The target is a peptidase S24-like protein from Actinomycetes.

Its sequence is: MMKVIAERLAAGETVSFRPTGSSMVPLIRSRQLVTVAPCDPAAVEVGDIVLARVAGAVYLHLVSAVDHARGRVRISNNRGRVNGWTNHARVYGICVAVDGNPRPRTAGKAL

The starting antibody Fv, with VH and VL each numbered sequentially, is: VH: EVQLVQSGAEVKKPGESLKISCKGSGYSFTSYLLGWVRQMPGKGLEWMGIIYPRVSYARYSPSFQGQVTISADKSITTAYLQWSSLKASDTAMYYCARDHAPEGSQYWGQGTLVTVSS VL: DIVMTQTPLSSPVTLGQPASISCRSSQSLVNDNGDNLLSWLQQRPGQPPRLLIYDASKRDSGVPDRFSGSGAGTDFTLKISRVEAEDVGVYYCMQELEIPGTFGGGTKVEIK

Predicted complex (target, then binder):
Amino acid sequence: MMKVIAERLAAGETVSFRPTGSSMVPLIRSRQLVTVAPCDPAAVEVGDIVLARVAGAVYLHLVSAVDHARGRVRISNNRGRVNGWTNHARVYGICVAVDGNPRPRTAGKAL
Amino acid sequence: EVQLVQSGAEVKKPGESLKISCKGSGYSFTSYLLGWVRQMPGKGLEWMGIIYPRVSYARYSPSFQGQVTISADKSITTAYLQWSSLKASDTAMYYCARDHAPEGSQYWGQGTLVTVSS
Amino acid sequence: DIVMTQTPLSSPVTLGQPASISCRSSQSLVNDNGDNLLSWLQQRPGQPPRLLIYDASKRDSGVPDRFSGSGAGTDFTLKISRVEAEDVGVYYCMQELEIPGTFGGGTKVEIK
Repeated sequence: MMKVIAERLAAGETVSFRPTGSSMVPLIRSRQLVTVAPCDPAAVEVGDIVLARVAGAVYLHLVSAVDHARGRVRISNNRGRVNGWTNHARVYGICVAVDGNPRPRTAGKAL
Repeated sequence: EVQLVQSGAEVKKPGESLKISCKGSGYSFTSYLLGWVRQMPGKGLEWMGIIYPRVSYARYSPSFQGQVTISADKSITTAYLQWSSLKASDTAMYYCARDHAPEGSQYWGQGTLVTVSS
Repeated sequence: DIVMTQTPLSSPVTLGQPASISCRSSQSLVNDNGDNLLSWLQQRPGQPPRLLIYDASKRDSGVPDRFSGSGAGTDFTLKISRVEAEDVGVYYCMQELEIPGTFGGGTKVEIK
């Protein structure tokens, strides 16, 4: 699922889908409708939720740190686990809404 | 120069409320996680929790969940640690700390001594 | 929770001699990228803590090269190659794999 969504985002599509799991609770609960838009990775900030690849896996997780000078962001789930740093090139999109409710300060970051 | 400046020492009685502050300067306040650390007299360090200051989202270590409130006001670049009802066992030094960047730099406040006694 | 165990509790050393501090975690501190998310902090008497080492082996800016970190997985070591008087204090390891992190119990370094 996540790889197909990443491909659609790379093609410039905004995608809505219902992810499963508890790693982002309470920010995203299982099967809530999330909307992810293509984004400028350099505009991503701490606290945003992004679709990004860390090592071999694609996650819909929090940005817990940014290093825009080196073109990197640190990805963490909402259970506290740090996935790791990843490159801007591996940030595929930004979550702009959950169940139709806009995420704060994301409107200027979507492409 | 990055600085974290904490509010002054407090002497309180059990049952009183308290809100201590940590003001950040010299960096983009919303670009880093910030946390609170307790050090009881003569004891080691304990993370209490952290906050995502841009979105005011706090996460707590299990032993502090429900015991304190961590908050931030990004308009004045200030984080807070708050008790609704202090206990004598809350007597400790409290530090705020900014998460280190990929370049390594981590910054700590000077500490706030809280003394809770009858 | 990840439990951090530090040894020794106290390390009296002669000036100019080496010191070695051990830290063991209850589970691996390796993230998805293979980084070891272990930090070492120094707390001098009456001062706030100071970051020395992050990612197991990387020195923070301004930290003297007599401090070095090593190890991986669950076993980590901080070494001070030649202890100076200013190195007196308590040293903590800290895991950063799960945030908020967890500290070890501390190791007091003192001059004998």

All structures and effects on binding here are computed by a model rather than measured.

We begin with VH Tyr52→Ser, in CDR-H2, and predicted affinity is far lower than for the starting design, our reference. The tyrosine rests against Val46, Gly47 and Ser64 of the target. With serine, the model cannot place the antibody reliably, which suggests that the ring fills space a small side chain cannot.

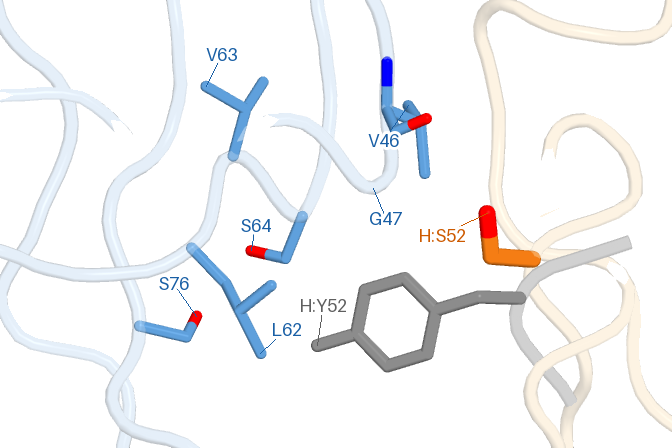
VH Tyr52→Ser, with the old side chain in gray, the new one in orange, and target residues including Val46, Gly47 and Ser64 in blue. Each close-up shows one of several predicted models, with close polar atoms joined by dashes; a bond that most other predictions lack is treated as absent in the text.

The second trial, VL Asn31→Phe in CDR-L1, brings a large predicted loss. The asparagine lies against target Asn83, and the variant yields no trustworthy complex to compare. A bulky nonpolar ring may simply not fit where the small amide sits.

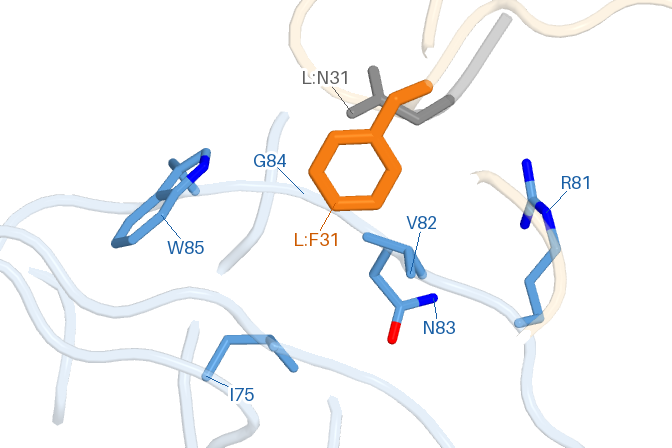
VL Asn31→Phe, overlaid on the reference pose near target Val82, Asn83 and Gly84.

Next door, VL Asp32→Tyr makes the design much less likely to bind, by the model. The aspartate hydrogen-bonds to target Tyr59 and Asn83 and forms a salt bridge with Arg81, while its backbone pairs with that of Asn83. The variant's placement is uncertain, but removing the charge and adding a ring probably disrupts this polar network.

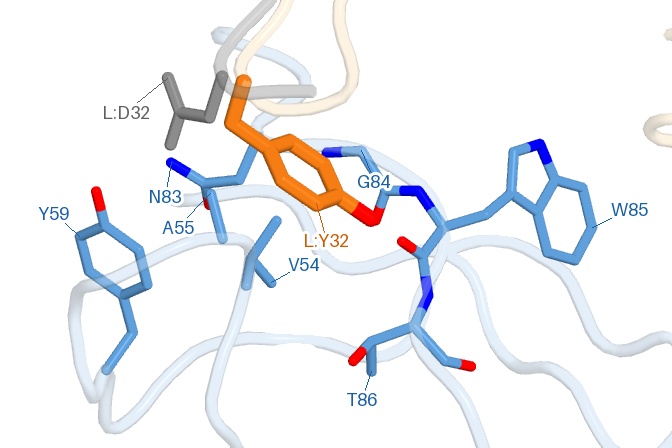
VL Asp32→Tyr, overlaid on the reference pose near target Tyr59, Asn83 and Trp85.

With VH Leu33→Val, in CDR-H1, the design underperforms badly in silico. Both side chains touch target Ser64, so the contacts do not explain the drop. Valine is one carbon smaller and may fill the space less well.

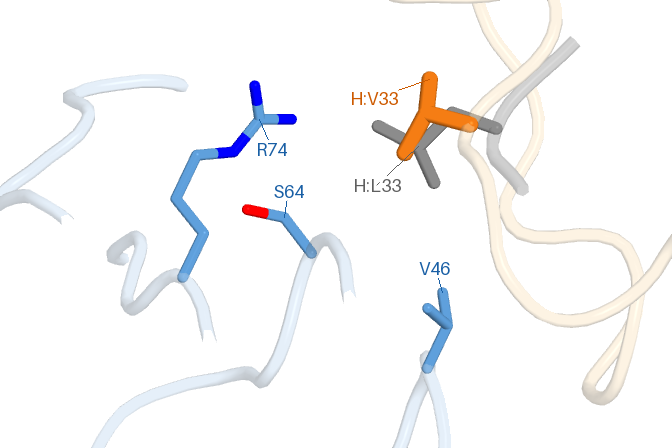
VH Leu33→Val beside target Val46, Ser64 and Arg74.

In CDR-H3, VH Glu103→Asp lowers predicted affinity. The glutamate forms a salt bridge with target Arg70 but also sits near the like-charged Asp67. Aspartate keeps the bridge and avoids that neighbor, which sounds favorable, so the contacts alone would mislead us. Perhaps the shorter side chain meets the arginine with poorer geometry.

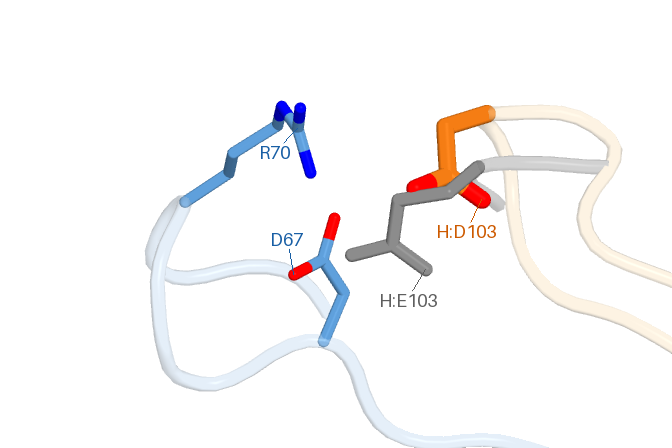
VH Glu103→Asp with target Asp67 and Arg70.

Back in CDR-H1, VH Tyr32→Pro leaves predicted affinity about the same. The tyrosine only grazes target Val46, and proline makes no lasting contact. Elsewhere, VH Val55 picks up target Pro104, and framework residue VH Lys74 is no longer near the like-charged target Arg105. Position 32 seems to contribute little, and the starting design remains the reference.

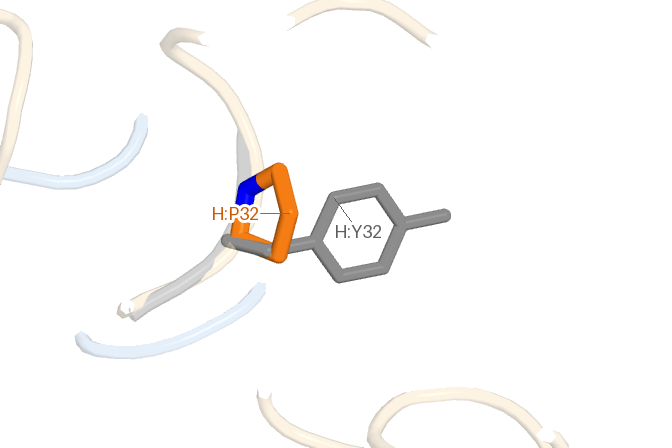
VH Tyr32→Pro, with no target residue close enough to be drawn.

Now consider VH Leu33→Ile, which outperforms the reference in silico. Isoleucine still contacts target Ser64, and VH Ala101, over in CDR-H3, now settles against target Trp85. Valine shares isoleucine's branching next to the backbone and fares poorly, so the benefit plausibly needs both that shape and the full size of leucine. We carry Ile33 forward in the new reference.

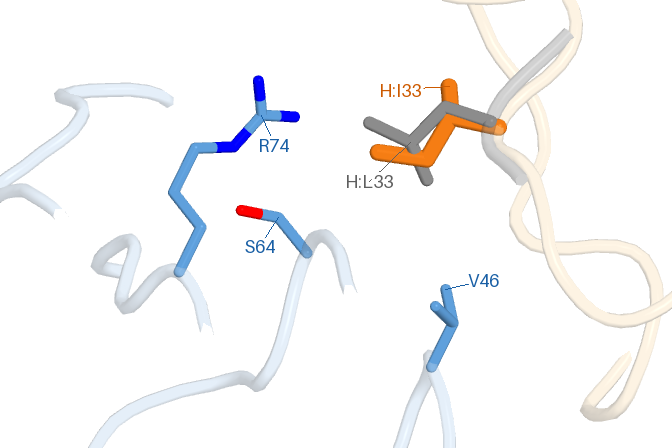
VH Leu33→Ile beside target Val46, Ser64 and Arg74.

VH Arg59→Glu reverses a charge in CDR-H2, and the design is about as likely to bind, by the model. Arginine's hydrogen bond to the backbone of target Asn78 gives way to simple packing against that residue. Meanwhile, VH Tyr57 gains a bond to that backbone and a contact with target Leu62, which may compensate. The positive charge appears dispensable, but the mutation is not kept.

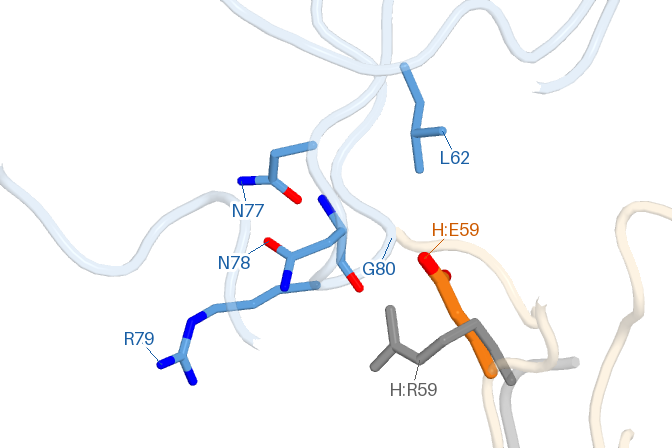
VH Arg59→Glu near target Leu62, Asn78 and Arg79.

In the same loop, VH Tyr57→Asn gives a predicted gain. Like tyrosine, asparagine touches target Leu27 and hydrogen-bonds to Asn78, though it no longer packs against the latter. VH Arg59 takes up that packing, and VH Val55 reaches target Pro104. The smaller residue may let the loop seat better while preserving the polar contact. Asn57 joins Ile33 in the reference.

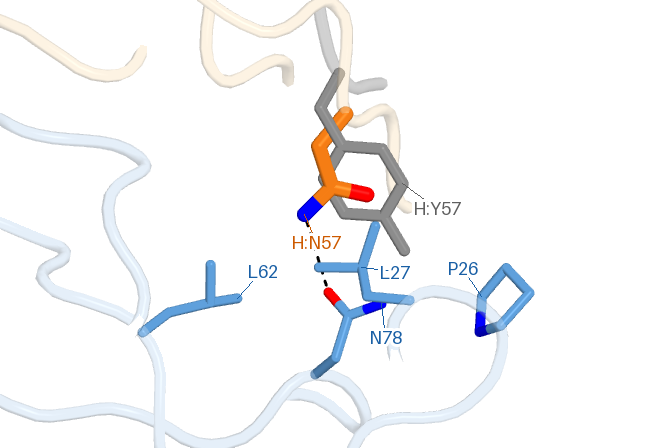
VH Tyr57→Asn among target Pro26, Leu27, Leu62 and Asn78.

For VH Ala101→Thr, in CDR-H3, the prediction is essentially unchanged. Alanine's contact with target Trp85 is replaced by a faint brush with Ala65 and Val66. Nearby, VH Glu103 trades its salbridge partner, target Arg70, for packing against Asp67 and His68 and a hydrogen bond to the His68 backbone. These changes seem to cancel, and alanine stays.

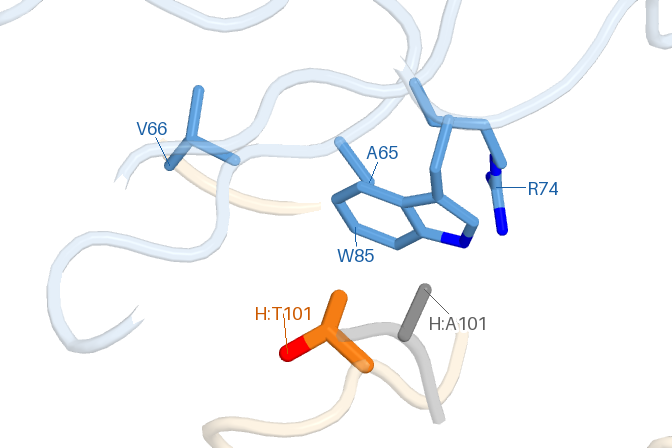
VH Ala101→Thr with target Ala65, Val66, Arg74 and Trp85.

VH Arg54→Lys, in CDR-H2, underperforms the reference in silico. Both residues form salt bridges with target Glu45 and Asp48. Arginine also hydrogen-bonds to the backbone of target Val46, whereas lysine lies against Arg105 and bonds to its backbone instead. Even though lysine escapes the nearby positive charge of target Lys109, arginine's broad guanidinium group appears to suit this site better.

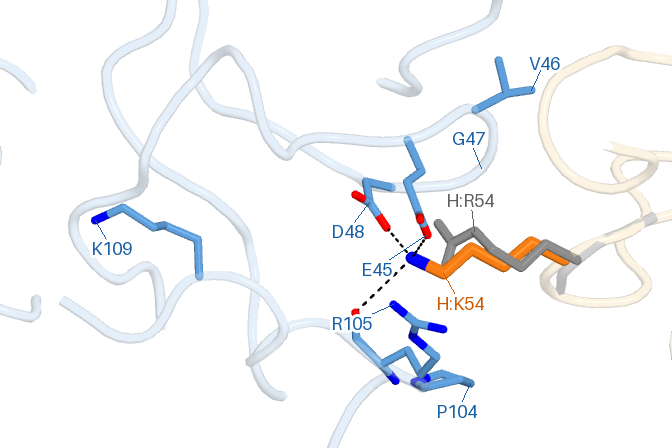
VH Arg54→Lys among target Glu45, Val46, Asp48 and Arg105.

At the same position, VH Arg54→Tyr sends predicted affinity far lower. Tyrosine leans on target Arg105, without the salt bridges or the bond to Val46. Contacts also disappear between VH Val55 and target Pro104, VH Ala101 and target Trp85, and VL Ile99 and target Val82. That spread suggests the arginine helps position the whole interface.

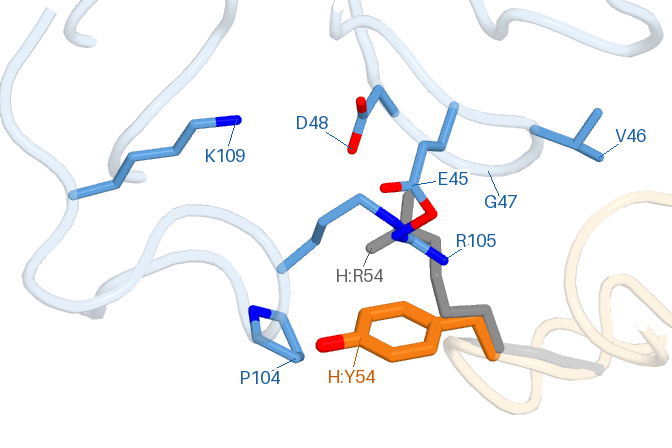
VH Arg54→Tyr among target Glu45, Asp48, Pro104 and Arg105.

Returning to position 59, VH Arg59→Trp produces a large predicted loss. Tryptophan presses against target Asn78 and Arg79 but gives up the hydrogen bond to the Asn78 backbone, and VH Val55 loses target Pro104. Glutamate also lacks that bond and is tolerated in the earlier reference, so the rigid bulk of the ring is the likelier problem.

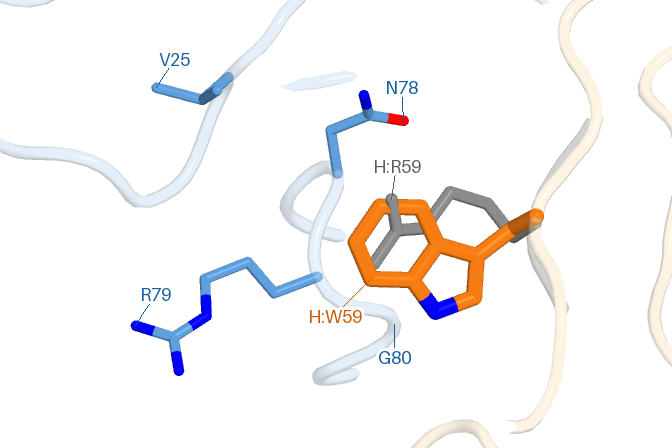
VH Arg59→Trp near target Asn78, Arg79 and Gly80.

With VH Arg59→Asn, the design is more likely to bind, by the model. Where arginine bonds to the backbone of target Asn78, asparagine hydrogen-bonds to its side chain. Across the interface, VL Glu98 gains contact with target Arg81, while VL Asp32 loses a hydrogen bond to target Asn83. A compact, neutral amide seems well matched to this target loop, and Asn59 enters the reference.

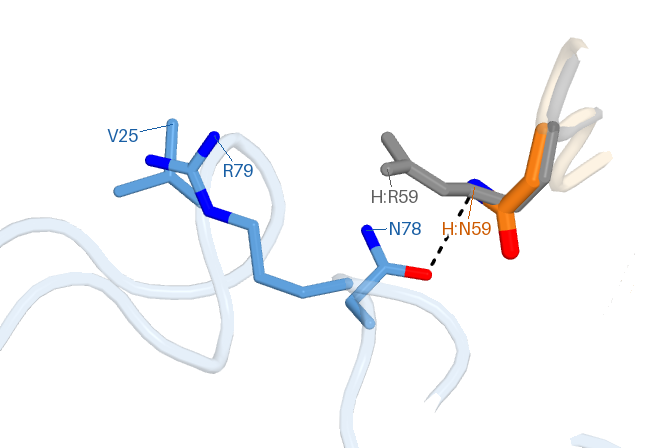
VH Arg59→Asn near target Val25, Asn78 and Arg79.

Over in CDR-L3, VL Glu98→Gln performs on a par with the reference in silico. Glutamate lies against target Arg81, and glutamine against the adjacent Gly80. The glutamate makes no salt bridge there, which may be why its charge matters little. We keep Glu98.

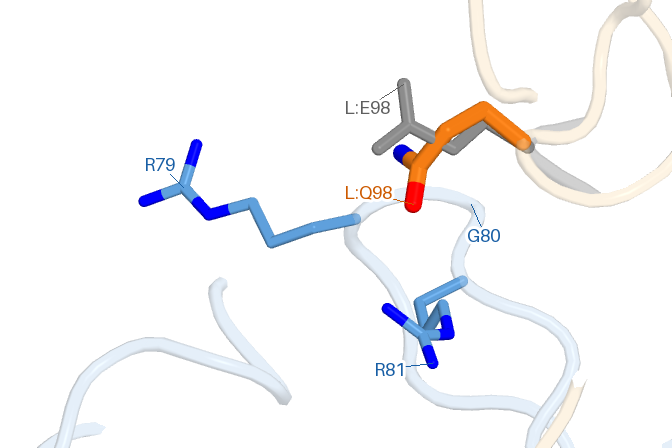
VL Glu98→Gln alongside target Arg79, Gly80 and Arg81.

VH Arg54→Gly removes that CDR-H2 side chain altogether, and predicted affinity falls sharply. Glycine has no stable contact with the target, so the links to Glu45, Asp48 and Val46 vanish. VH Val55 and Ala101 also part from target Pro104 and Trp85, respectively. The resemblance to the tyrosine variant supports reading Arg54 as an anchor.

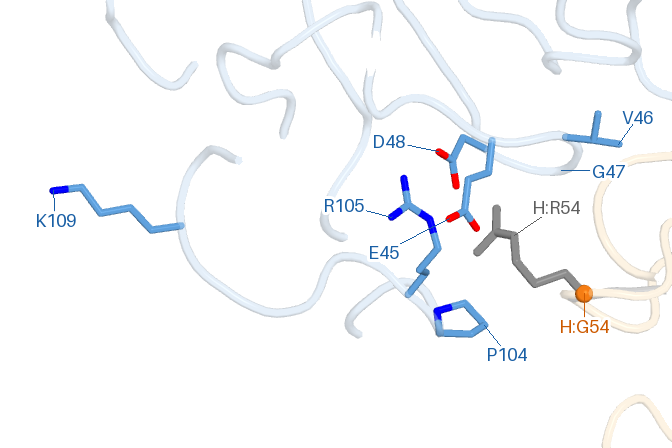
VH Arg54→Gly among target Glu45, Val46, Asp48 and Pro104.

In CDR-L1, VL Leu37→Tyr brings no clear predicted gain or loss. Either side chain covers target Val82. VH Arg54 loses its salt bridge to target Glu45, VL Asn31 its contact with target Asn83, and VL Asp32 its hydrogen bond to target Tyr59. The contacts do not tell us why these losses cost so little. Leucine stays.

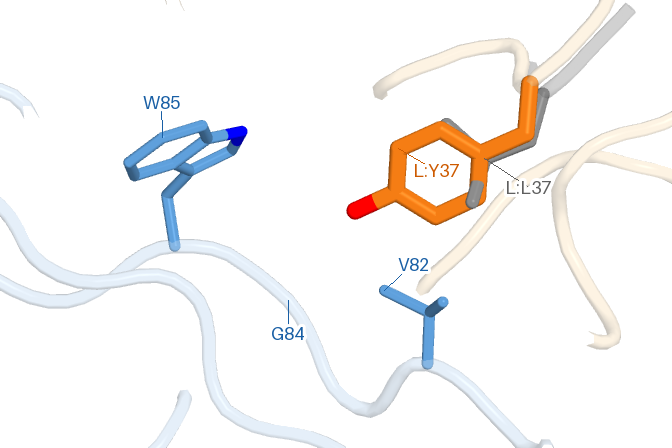
VL Leu37→Tyr beside target Val82, Gly84 and Trp85.

The best design overall carries VH Leu33→Ile, Tyr57→Asn and Arg59→Asn, with VL unchanged. Its predicted affinity is far higher than that of the starting design, and its interface is modelled with confidence.

Its sequence is: VH: EVQLVQSGAEVKKPGESLKISCKGSGYSFTSYILGWVRQMPGKGLEWMGIIYPRVSNANYSPSFQGQVTISADKSITTAYLQWSSLKASDTAMYYCARDHAPEGSQYWGQGTLVTVSS VL: DIVMTQTPLSSPVTLGQPASISCRSSQSLVNDNGDNLLSWLQQRPGQPPRLLIYDASKRDSGVPDRFSGSGAGTDFTLKISRVEAEDVGVYYCMQELEIPGTFGGGTKVEIK

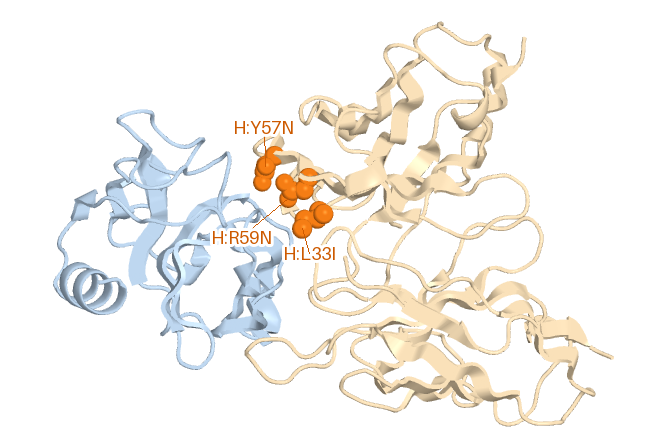
The whole final complex, with the target in pale blue, the binder in pale orange, and the side chains that differ from the start as orange spheres.

So what does this target want from a binder? The predictions favor a CDR-H2 with arginine at VH 54, facing target Glu45, Asp48 and the Val46 backbone, and a tyrosine ring at VH 52, lying across target Val46, Gly47, Leu62 and Ser64. Around target Asn78 they favor compact hydrogen-bonding side chains, with asparagine at both VH 57 and VH 59. At VH 33, against target Ser64, hydrophobic shape appears to matter: isoleucine is preferred to leucine, and leucine strongly to valine. At VH 103, glutamate is favored over aspartate as the partner for target Arg70.

In VL, the predictions favor keeping the small polar Asn31 and Asp32 against target Asn83. The modelled interface also includes backbone hydrogen bonds from VL Leu97 and Ile99 to target Val82 and Gly80, and a salt bridge from VH Asp99 to target Arg74, though no trial mutates these positions. VH 32, VH 101, VL 37 and VL 98 each tolerate the one substitution tried, without predicted benefit.

What the predictions disfavor is putting large aromatic rings at VL 31, VL 32 or VH 59, shrinking VH 33 or VH 52, and replacing VH Arg54, even with a lysine of the same charge.